The target is UPF0122 protein H9668_08720, from Bacillota.

Target sequence: MAKDYTIAYLLDLYGPALTEKQRNLVDYYYNEDLSLSEISENEGITRQGARDSIKRAENQLREWEDKLGLLRQRQRREEAAGRLQTAASQALVLLGQPGREAEVRARLREILQTAEGLQEPAPGTGM

Starting minibinder sequence: MDYSKLSVEELLRAREEAARSGRLSPEEARMFMSLILERLKAEIEEMARSGDSEEVEVAEGIRQILARAKREGNLSGYQEVAADPILR

In silico complex, binder last:
Amino acid sequence: MAKDYTIAYLLDLYGPALTEKQRNLVDYYYNEDLSLSEISENEGITRQGARDSIKRAENQLREWEDKLGLLRQRQRREEAAGRLQTAASQALVLLGQPGREAEVRARLREILQTAEGLQEPAPGTGM
Amino acid sequence: MDYSKLSVEELLRAREEAARSGRLSPEEARMFMSLILERLKAEIEEMARSGDSEEVEVAEGIRQILARAKREGNLSGYQEVAADPILR
């Protein structure tokens, strides 16, 4: 992967907490794929100034994720949805087969456990 | 000590220590998030009153972030935040 596009996800979630100048610089760099030279020309600043401002904005985005954990929570919910879908699909297949009741119960227990886990905030995020 | 007086940084450090020790229960995680959100609410109100146009813009931005998180169900379990009019 050429760039850490985690920053692009963080920009989507937390961009409103940045100043307009910071949002523009991060957007140019990560979404529009402009070089630092192009950004510096567009914004009338030095290349080092653009790099420093982008780095500060990246750190602020990460700090917001430390506080709120919205990206981590989104990922956790997506993973749980996948587990629910898989367990439900497997249970439906097993229901059509005599003698597989223990396996059906295991899939149903997995569904209940996954759903119960979604009612609690993830450790470390408080969400 | 009165947790309501801790800064966001102090709350984050306390949460990290609990997590590192393997002792951050779901109840403790909810407590830390509730305190962090309550502190952010106070900061949003302060910034909105500041008269500094950039601070007012950032305060509105934070409000938008929290309102979106509420709509998407990413703040479920923090009922005090859900009822807060600042997050309408």

All structures and binding effects described here are computed predictions, and none is an experimental measurement.

## Variant 1: L37F and R68Y

With L37F in helix 2 and R68Y in helix 3 of the binder, predicted affinity decreases. In the parent, which here is the starting design, Arg68 forms a salt bridge with the target's Asp12 and a hydrogen bond to that residue's backbone, although it also lies near the like-charged Arg74 of the target. Tyr68 gives up these polar interactions and rests against the target's Leu70. Phe37 makes fuller contact with the target's Leu68 than Leu37 did, and the binder shifts in its site. The added hydrophobic contact may not make up for losing the link to Asp12, but the effects of the two substitutions cannot be separated. Neither is kept.

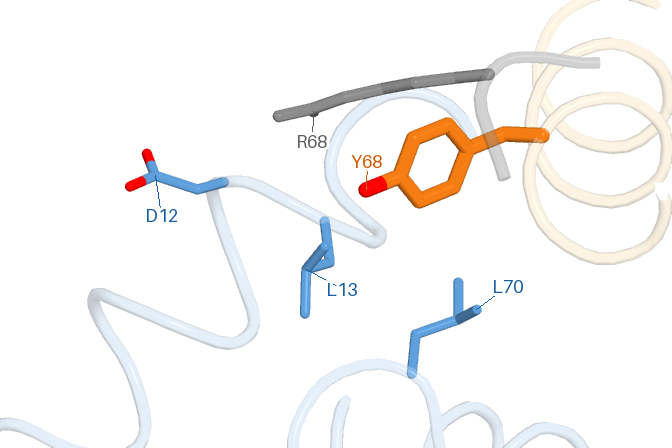
R68Y, with the old side chain in gray, the new one in orange, and the target's Asp12, Leu13 and Leu70 in blue. In every panel, a dashed line is a polar contact in that particular model; some don't hold up in repeat predictions, and the text doesn't count them.

## Variant 2: L24W and E57V

Combining L24W and E57V is predicted to weaken binding greatly. The model cannot place this variant with confidence, so only the parent's contacts offer clues. There, the binder's Leu24 sits in a loop and just grazes the target's Gly124. Glu57, in binder helix 3, forms a salt bridge with the target's Arg23 while lying close to its Glu20. Valine removes the charge and is less at home in a helix, and tryptophan adds considerable bulk to the loop. Either could be responsible, and the parent stays as it is.

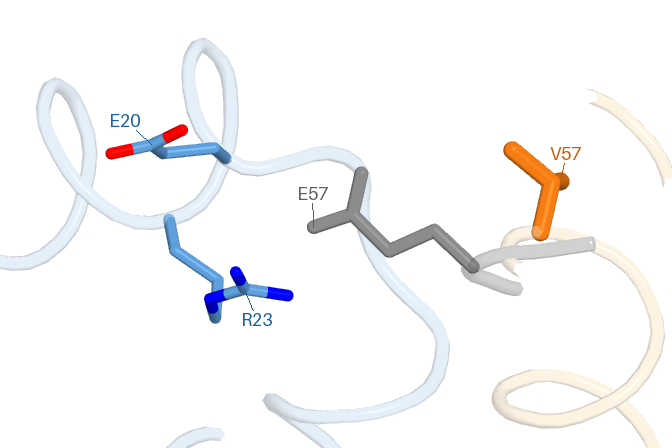
E57V laid onto the parent's pose, with the target's Glu20 and Arg23.

## Variant 3: R15W and V58I

The variant carrying R15W and V58I is far less likely to bind, by the model. Again no reliable complex emerges. In the parent, Arg15 in binder helix 1 donates a hydrogen bond to the backbone of the target's Asp66, and Val58 in helix 3 lies against the target's Ala17. Isoleucine adds only one carbon, whereas tryptophan replaces a long, flexible, charged side chain with a rigid ring system. That makes R15W the more obvious suspect, though it is not tested alone. Both substitutions are dropped.

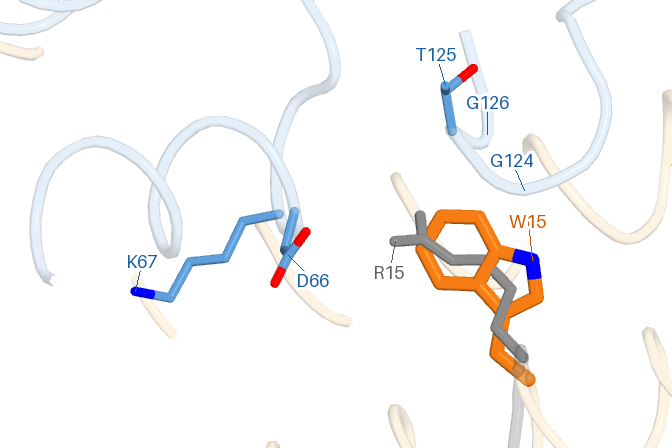
R15W laid onto the parent's pose, with the target's Asp66, Lys67 and Gly124 to Gly126.

## Variant 4: R15Q and E57M

Predicted affinity falls steeply with R15Q and E57M, and the model finds no dependable binding arrangement. Glutamine can still donate hydrogen bonds, but it is neutral and shorter than the binder's Arg15, so it may not reach the backbone of the target's Asp66. Methionine at binder position 57 suits a helix but cannot form a salt bridge with the target's Arg23. Losing either polar interaction could account for the result. The parent is retained.

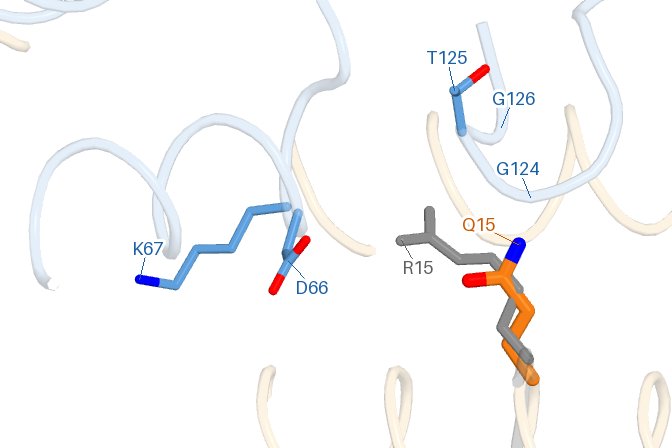
R15Q laid onto the parent's pose, with the target's Asp66, Lys67 and Gly124 to Gly126.

## Variant 5: E38A and A83I

With E38A in binder helix 2 and A83I in helix 4, predicted affinity increases. Neither position has a consistent contact with the target, before or after substitution, but contacts change elsewhere. The binder's Leu12 now meets the target's Asp66, Arg15 meets Met127, and Ala29 meets Pro121. Meanwhile the binder's Arg30 loses its packing with the target's Pro121, and Met33 loosens from Leu68.

The effect is presumably indirect. Alanine favors helices and isoleucine adds hydrophobic bulk, so the pair may alter how the binder's helices sit together. The contacts do not establish this, or show which substitution matters. Both are carried forward in the new parent.

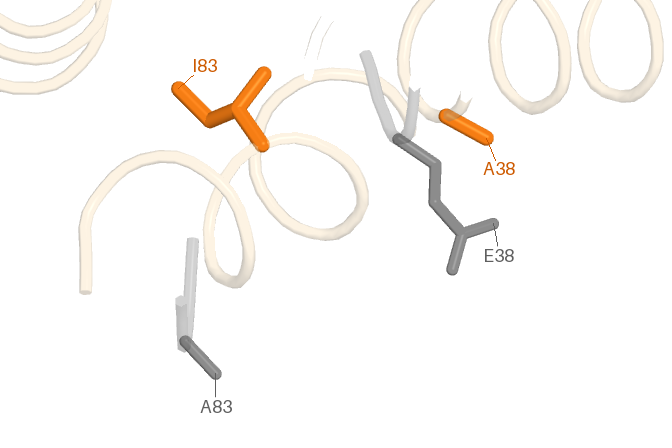
E38A and A83I, with no target residue close enough to be drawn.

## Variant 6: R68W

On its own, R68W is predicted to weaken binding by a large margin. The binder's Trp68 leans on the target's Leu13, but the salt bridge and backbone hydrogen bond to Asp12 are gone. Elsewhere, the binder's Ile62 gains contact with the target's Ala17, and Gln79 loses a hydrogen bond to the backbone of the target's Leu68.

Together with the tyrosine in variant 1, this suggests that an aromatic ring cannot replace arginine's polar hold on Asp12. That hold appears to be worth more than any repulsion from the target's nearby Arg74. The binder keeps Arg68.

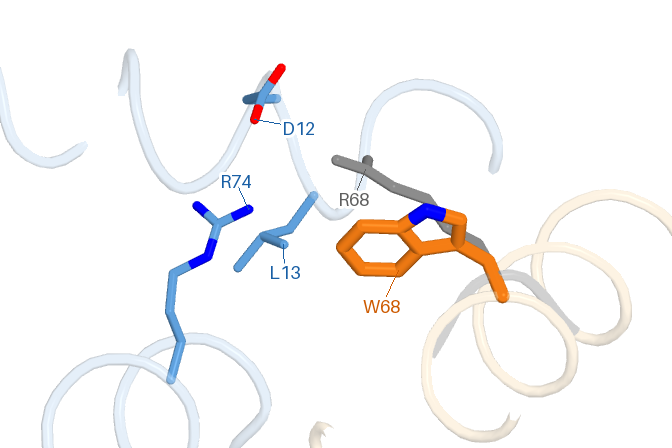
R68W beside the target's Asp12, Leu13 and Arg74.

## Variant 7: G77D

G77D leaves predicted affinity essentially unchanged. Gly77, in binder helix 4, has no persistent target contact in the parent, and Asp77 only brushes the target's Gln119. The binder's Arg30 also regains contact with the target's Pro121. The position seems to have room for a small acidic side chain while offering it little to do. The substitution is not adopted.

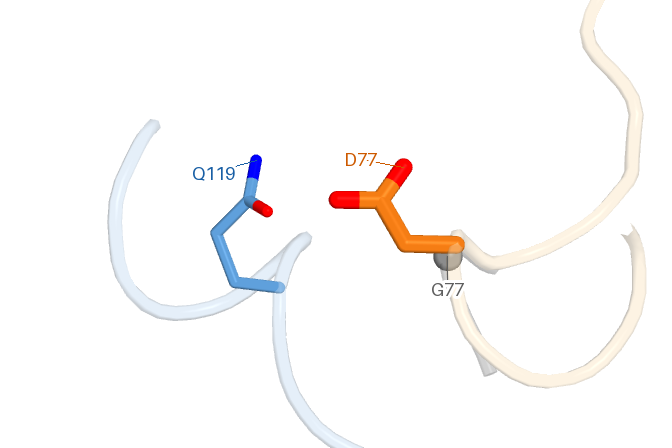
G77D beside the target's Gln119.

## Variant 8: L12Y and L24V

When L12Y is paired with L24V, predicted affinity decreases sharply. Leu12 in binder helix 1 lies against both Asp66 and Lys67 of the target, whereas Tyr12 keeps only the Lys67 contact. In the binder's loop, the shorter Val24 loses the faint contact that Leu24 makes with the target's Thr125 and Gly126.

The binder's Arg15 also leaves the target's Met127 for Thr125, where it gains packing and a backbone hydrogen bond. The pair may therefore disturb how the binder holds the target's C-terminal tail, as well as the fit at Asp66. Neither substitution is kept.

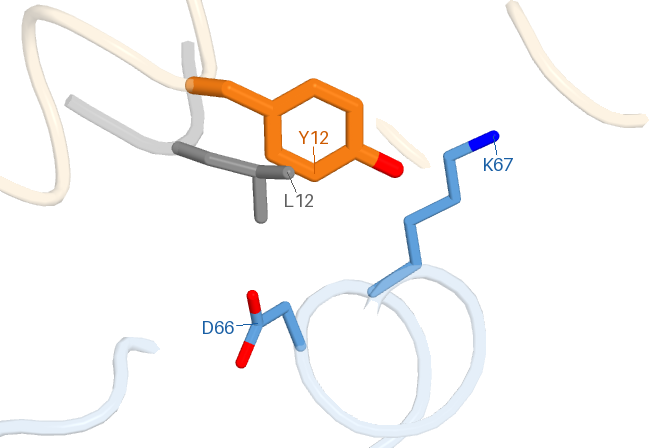
L12Y beside the target's Asp66 and Lys67.

## Variant 9: A29K and E54F

A29K and E54F together make the binder much less likely to bind, by the model, and leave its position on the target unresolved. In the parent, the small Ala29 of binder helix 2 nestles against the target's Pro121 and Gly126, where a long, charged lysine may not fit. Glu54 in binder helix 3 contacts the target's Thr19, and phenylalanine would put a large nonpolar ring beside that polar residue. Both explanations are plausible, and the parent is unchanged.

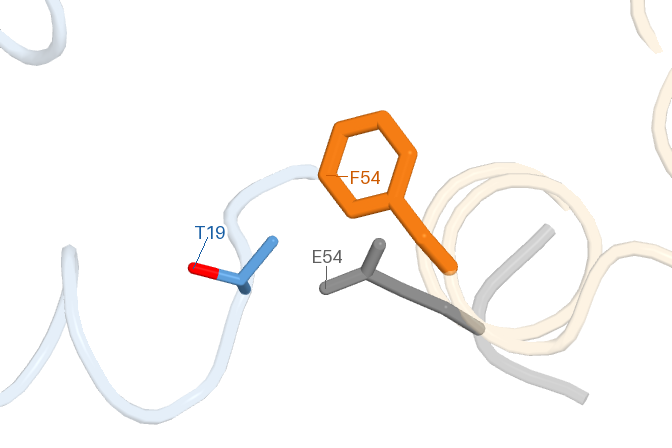
E54F laid onto the parent's pose, with the target's Thr19.

## Variant 10: P26V and E72L

Predicted affinity falls substantially with P26V and E72L. Pro26 in binder helix 2 makes only glancing contact with the target's Glu120 and Pro121, and Val26 retains just the touch on Glu120. Glu72 in binder helix 3 lightly contacts the target's Arg74 and Arg77, while Leu72 has no lasting partner.

These small contact changes do not explain so large a loss. Proline may help to start its helix, and glutamate may benefit from the nearby positive charges even without a firm salt bridge. Both original residues stay.

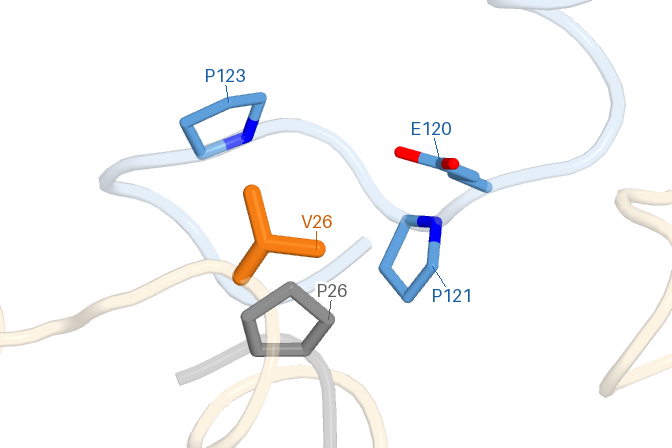
P26V beside the target's Glu120, Pro121 and Pro123.

## Variant 11: R15M and E54D

The pair R15M and E54D is predicted to weaken binding markedly. In the parent, the binder's Arg15 links two parts of the target, hydrogen bonding to the Asp66 backbone and lying against Met127. Met15 does neither and merely skims the target's Thr125 and Gly126. The binder's Asp54 preserves the contact with the target's Thr19, but the pose shifts and Ala29 separates from the target's Gly126.

Tryptophan, glutamine and methionine at position 15 have now all appeared in much poorer variants. Each came with a second substitution, but the pattern suggests that arginine's combination of reach and a charged, hydrogen-bonding tip matters. The parent is retained.

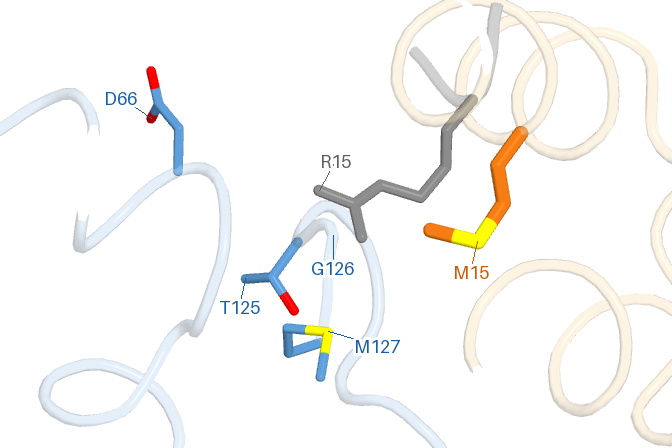
R15M with the target's Asp66, Thr125, Gly126 and Met127.

## Variant 12: M33Y

With M33Y alone, predicted affinity rises. Met33 in binder helix 2 has only marginal contact with the target's Lys67 and Leu68. Tyr33 both presses against Leu68 and hydrogen bonds to its backbone. Tyrosine probably suits this spot because its ring can cover a hydrophobic side chain while its hydroxyl reaches a polar main-chain group.

Other contacts form too, with the binder's Leu37 against the target's Leu68, Arg30 against Pro121, and Ser76 against Gln119. The binder's Gln79 loses its hydrogen bond to the target's Leu68 backbone, so tyrosine may be taking over that role. M33Y joins E38A and A83I in the new parent.

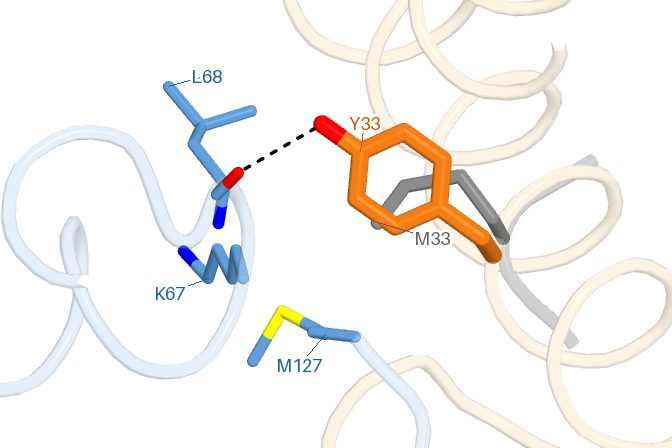
M33Y with the target's Lys67, Leu68 and Met127.

## Variant 13: L12F and E57G

L12F with E57G brings a large decrease in predicted affinity. The binder's Phe12 is left with a slight touch on the target's Asp66, where leucine fits against both Asp66 and Lys67. Gly57 loses what is, in this parent, only a weak contact with the target's Arg23. The backbone hydrogen bonds from the binder's Arg15 to the target's Asp66 and from Tyr33 to Leu68 also disappear.

Both aromatic residues tried at position 12 make less contact than leucine, which hints at a poor match in shape. Glycine may also destabilize helix 3, so the cause remains uncertain. Neither substitution is carried forward.

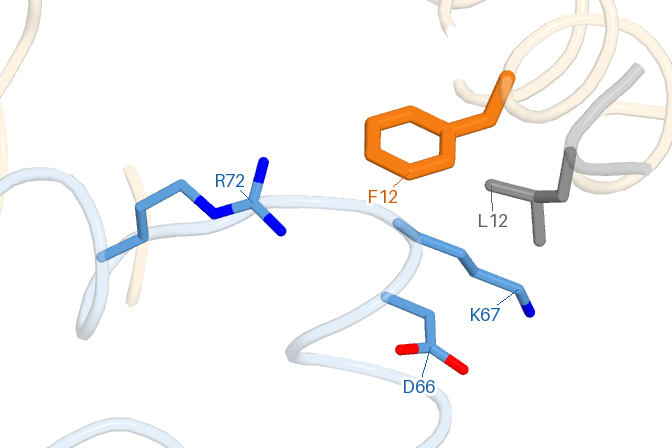
L12F with the target's Asp66, Lys67 and Arg72.

## Variant 14: I65Y and Y78M

By the model, a binder with I65Y and Y78M is far less likely to bind, and no trustworthy complex is obtained. Both positions are well engaged in the parent. Ile65 in binder helix 3 fits against the target's Tyr14, Pro16 and Ala17, where a longer, rigid tyrosine could be crowded. Tyr78 in binder helix 4 contacts the target's Glu120, Pro121 and Met127 and hydrogen bonds to the Met127 backbone. Methionine offers neither its broad ring nor its hydroxyl. The parent stays in place.

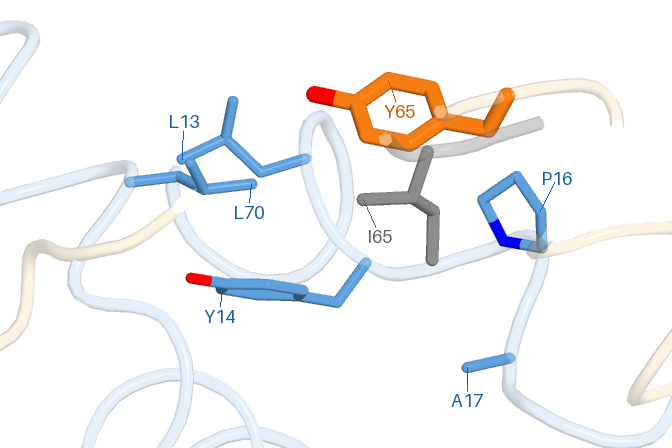
I65Y laid onto the parent's pose, with the target's Leu13, Tyr14, Pro16, Ala17 and Leu70.

## Variant 15: A69L and Y78L

Introducing A69L and Y78L is predicted to weaken binding severely. Leu69 in binder helix 3 still meets the target's Leu70, as alanine does, but Leu78 keeps none of tyrosine's contacts with the target's tail. The pose shifts, and the binder's Arg15, Ala29 and Leu37 lose their packing with the target's Met127, Gly126 and Leu68, respectively. New hydrogen bonds from the binder's Glu57 and Asn74 do not appear to compensate.

This and the preceding variant are consistent with Tyr78 anchoring the tail, although the extra bulk at position 69 could also displace the binder. Both substitutions are dropped.

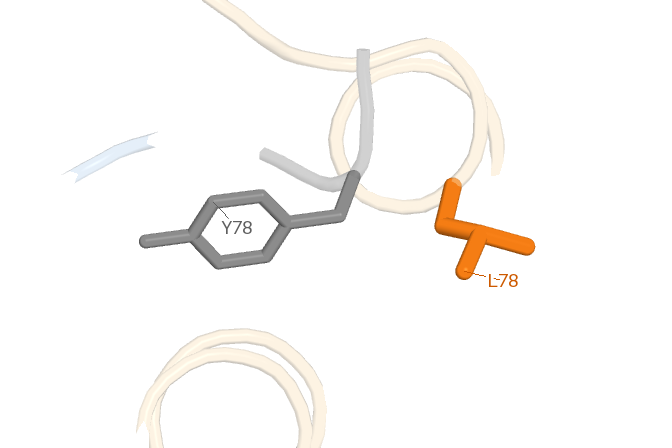
Y78L, with the old binder laid onto the new pose and no target residue close enough to be drawn.

## Variant 16: A29T and G73E

Predicted affinity falls with A29T and G73E. Both new binder side chains nevertheless gain contacts. Thr29 keeps the target's Pro121 and Gly126 and adds Met127. Glu73, in a loop, replaces glycine's backbone hydrogen bond to the target's Arg77 with salt bridges to Arg74 and Arg77.

The cost may lie elsewhere. The binder's Arg15 loses contact with the target's Met127 and Tyr33 loses its packing with Leu68, while Asn74 trades its hydrogen bond to the target's Leu70 backbone for one to Gln73. Threonine may crowd the tail, or the loop may need glycine's flexibility. The parent is kept.

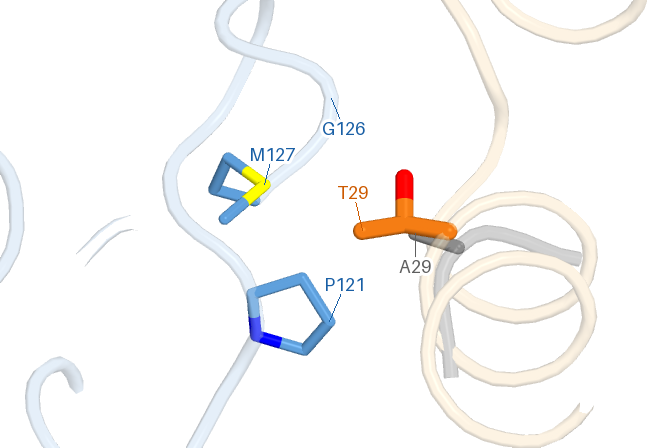
A29T with the target's Pro121, Gly126 and Met127.

## Variant 17: I65W and S76Y

For I65W combined with S76Y, predicted affinity decreases greatly, and the model settles on no convincing placement. Tryptophan is even larger than the tyrosine tried earlier at binder position 65. Both results fit the idea that the space by the target's Tyr14, Pro16 and Ala17 suits a compact aliphatic side chain. However, Tyr76 also adds bulk to a binder loop where serine already contacts the target's Gln119, and it could contribute. Neither is adopted.

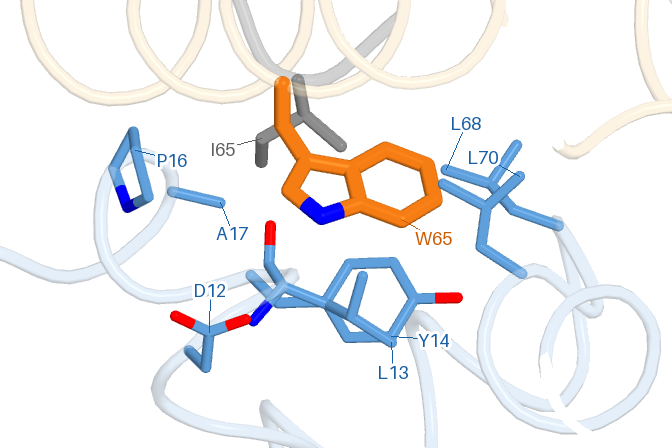
I65W laid onto the parent's pose, with target residues including Tyr14, Pro16, Ala17, Leu68 and Leu70.

## Variant 18: E57D

The single substitution E57D is predicted to weaken binding considerably. It preserves the negative charge and shortens the binder's side chain by one carbon. Asp57 still grazes the target's Pro16 but loses the light contact with Arg23. Farther away, the binder's Tyr33 loses both its hydrogen bond and its packing with the target's Leu68, and Leu37 comes away from that residue too.

The local contacts hardly explain an effect this large, but charge alone is evidently not enough. Glutamate may be favored for combining charge, reach and good helix propensity, a combination that valine, methionine, glycine and aspartate all lack. Glu57 is retained.

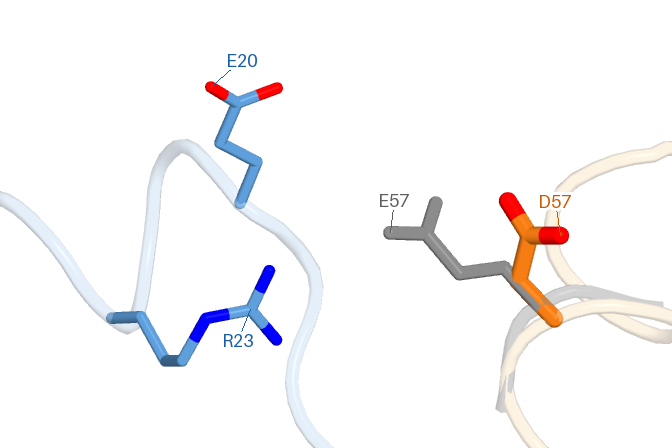
E57D with the target's Glu20 and Arg23.

## The resulting design

The best design overall is variant 12, which carries M33Y, E38A and A83I. Its predicted affinity is far higher than that of the starting design, and its interface is modelled with confidence.

Final sequence: MDYSKLSVEELLRAREEAARSGRLSPEEARMFYSLILARLKAEIEEMARSGDSEEVEVAEGIRQILARAKREGNLSGYQEVAIDPILR

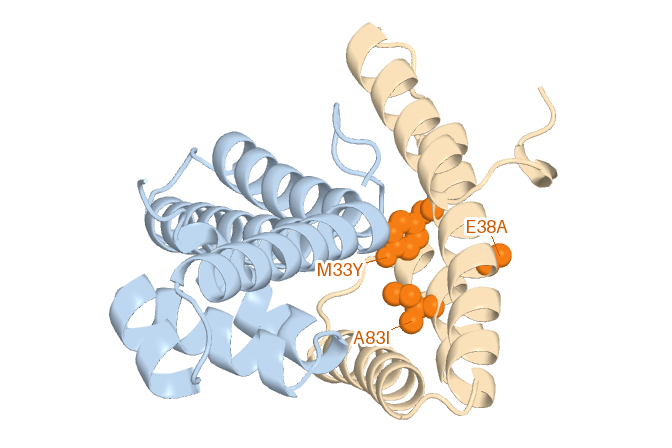
The whole final complex, with the target in pale blue, the binder in pale orange, and the side chains that differ from the start as orange spheres.

## What this target wants from a binder

The predictions favor hydrophobic coverage of the target's Trp64, Lys67, Leu68 and Leu70. The binder supplies it with Val8, Leu12, Ile36, Leu37, Leu40, Ile62, Leu66 and Ala69, although most of these are never varied. The clearest single gain is tyrosine at binder position 33, which adds both packing and a backbone hydrogen bond at the target's Leu68. Next to this surface, the target's Tyr14, Pro16 and Ala17 appear to prefer a compact aliphatic residue such as Ile65.

Among the polar contacts, the model favors arginine at binder position 68 for the target's Asp12, and glutamate at position 57 near its Arg23. Both preferences are supported by single substitutions. Paired substitutions also point to arginine at position 15 for the target's Asp66 backbone and Met127. The rest of the hold on the target's tail seems best served by tyrosine at position 78 and a small residue at 29, with Arg30 forming a salt bridge to the target's Glu120. Ala38 and Ile83 are worth keeping as a pair, despite having no steady target contact.

The predictions argue against aromatic residues at binder position 68 and, less directly, at 12 and 65. They also discourage shortening Glu57 or replacing Arg15 or Tyr78. New contacts, even salt bridges, are not enough to raise predicted affinity, and the favored design is one that also preserves its hold on the target's Asp12, Leu68 and C-terminal tail.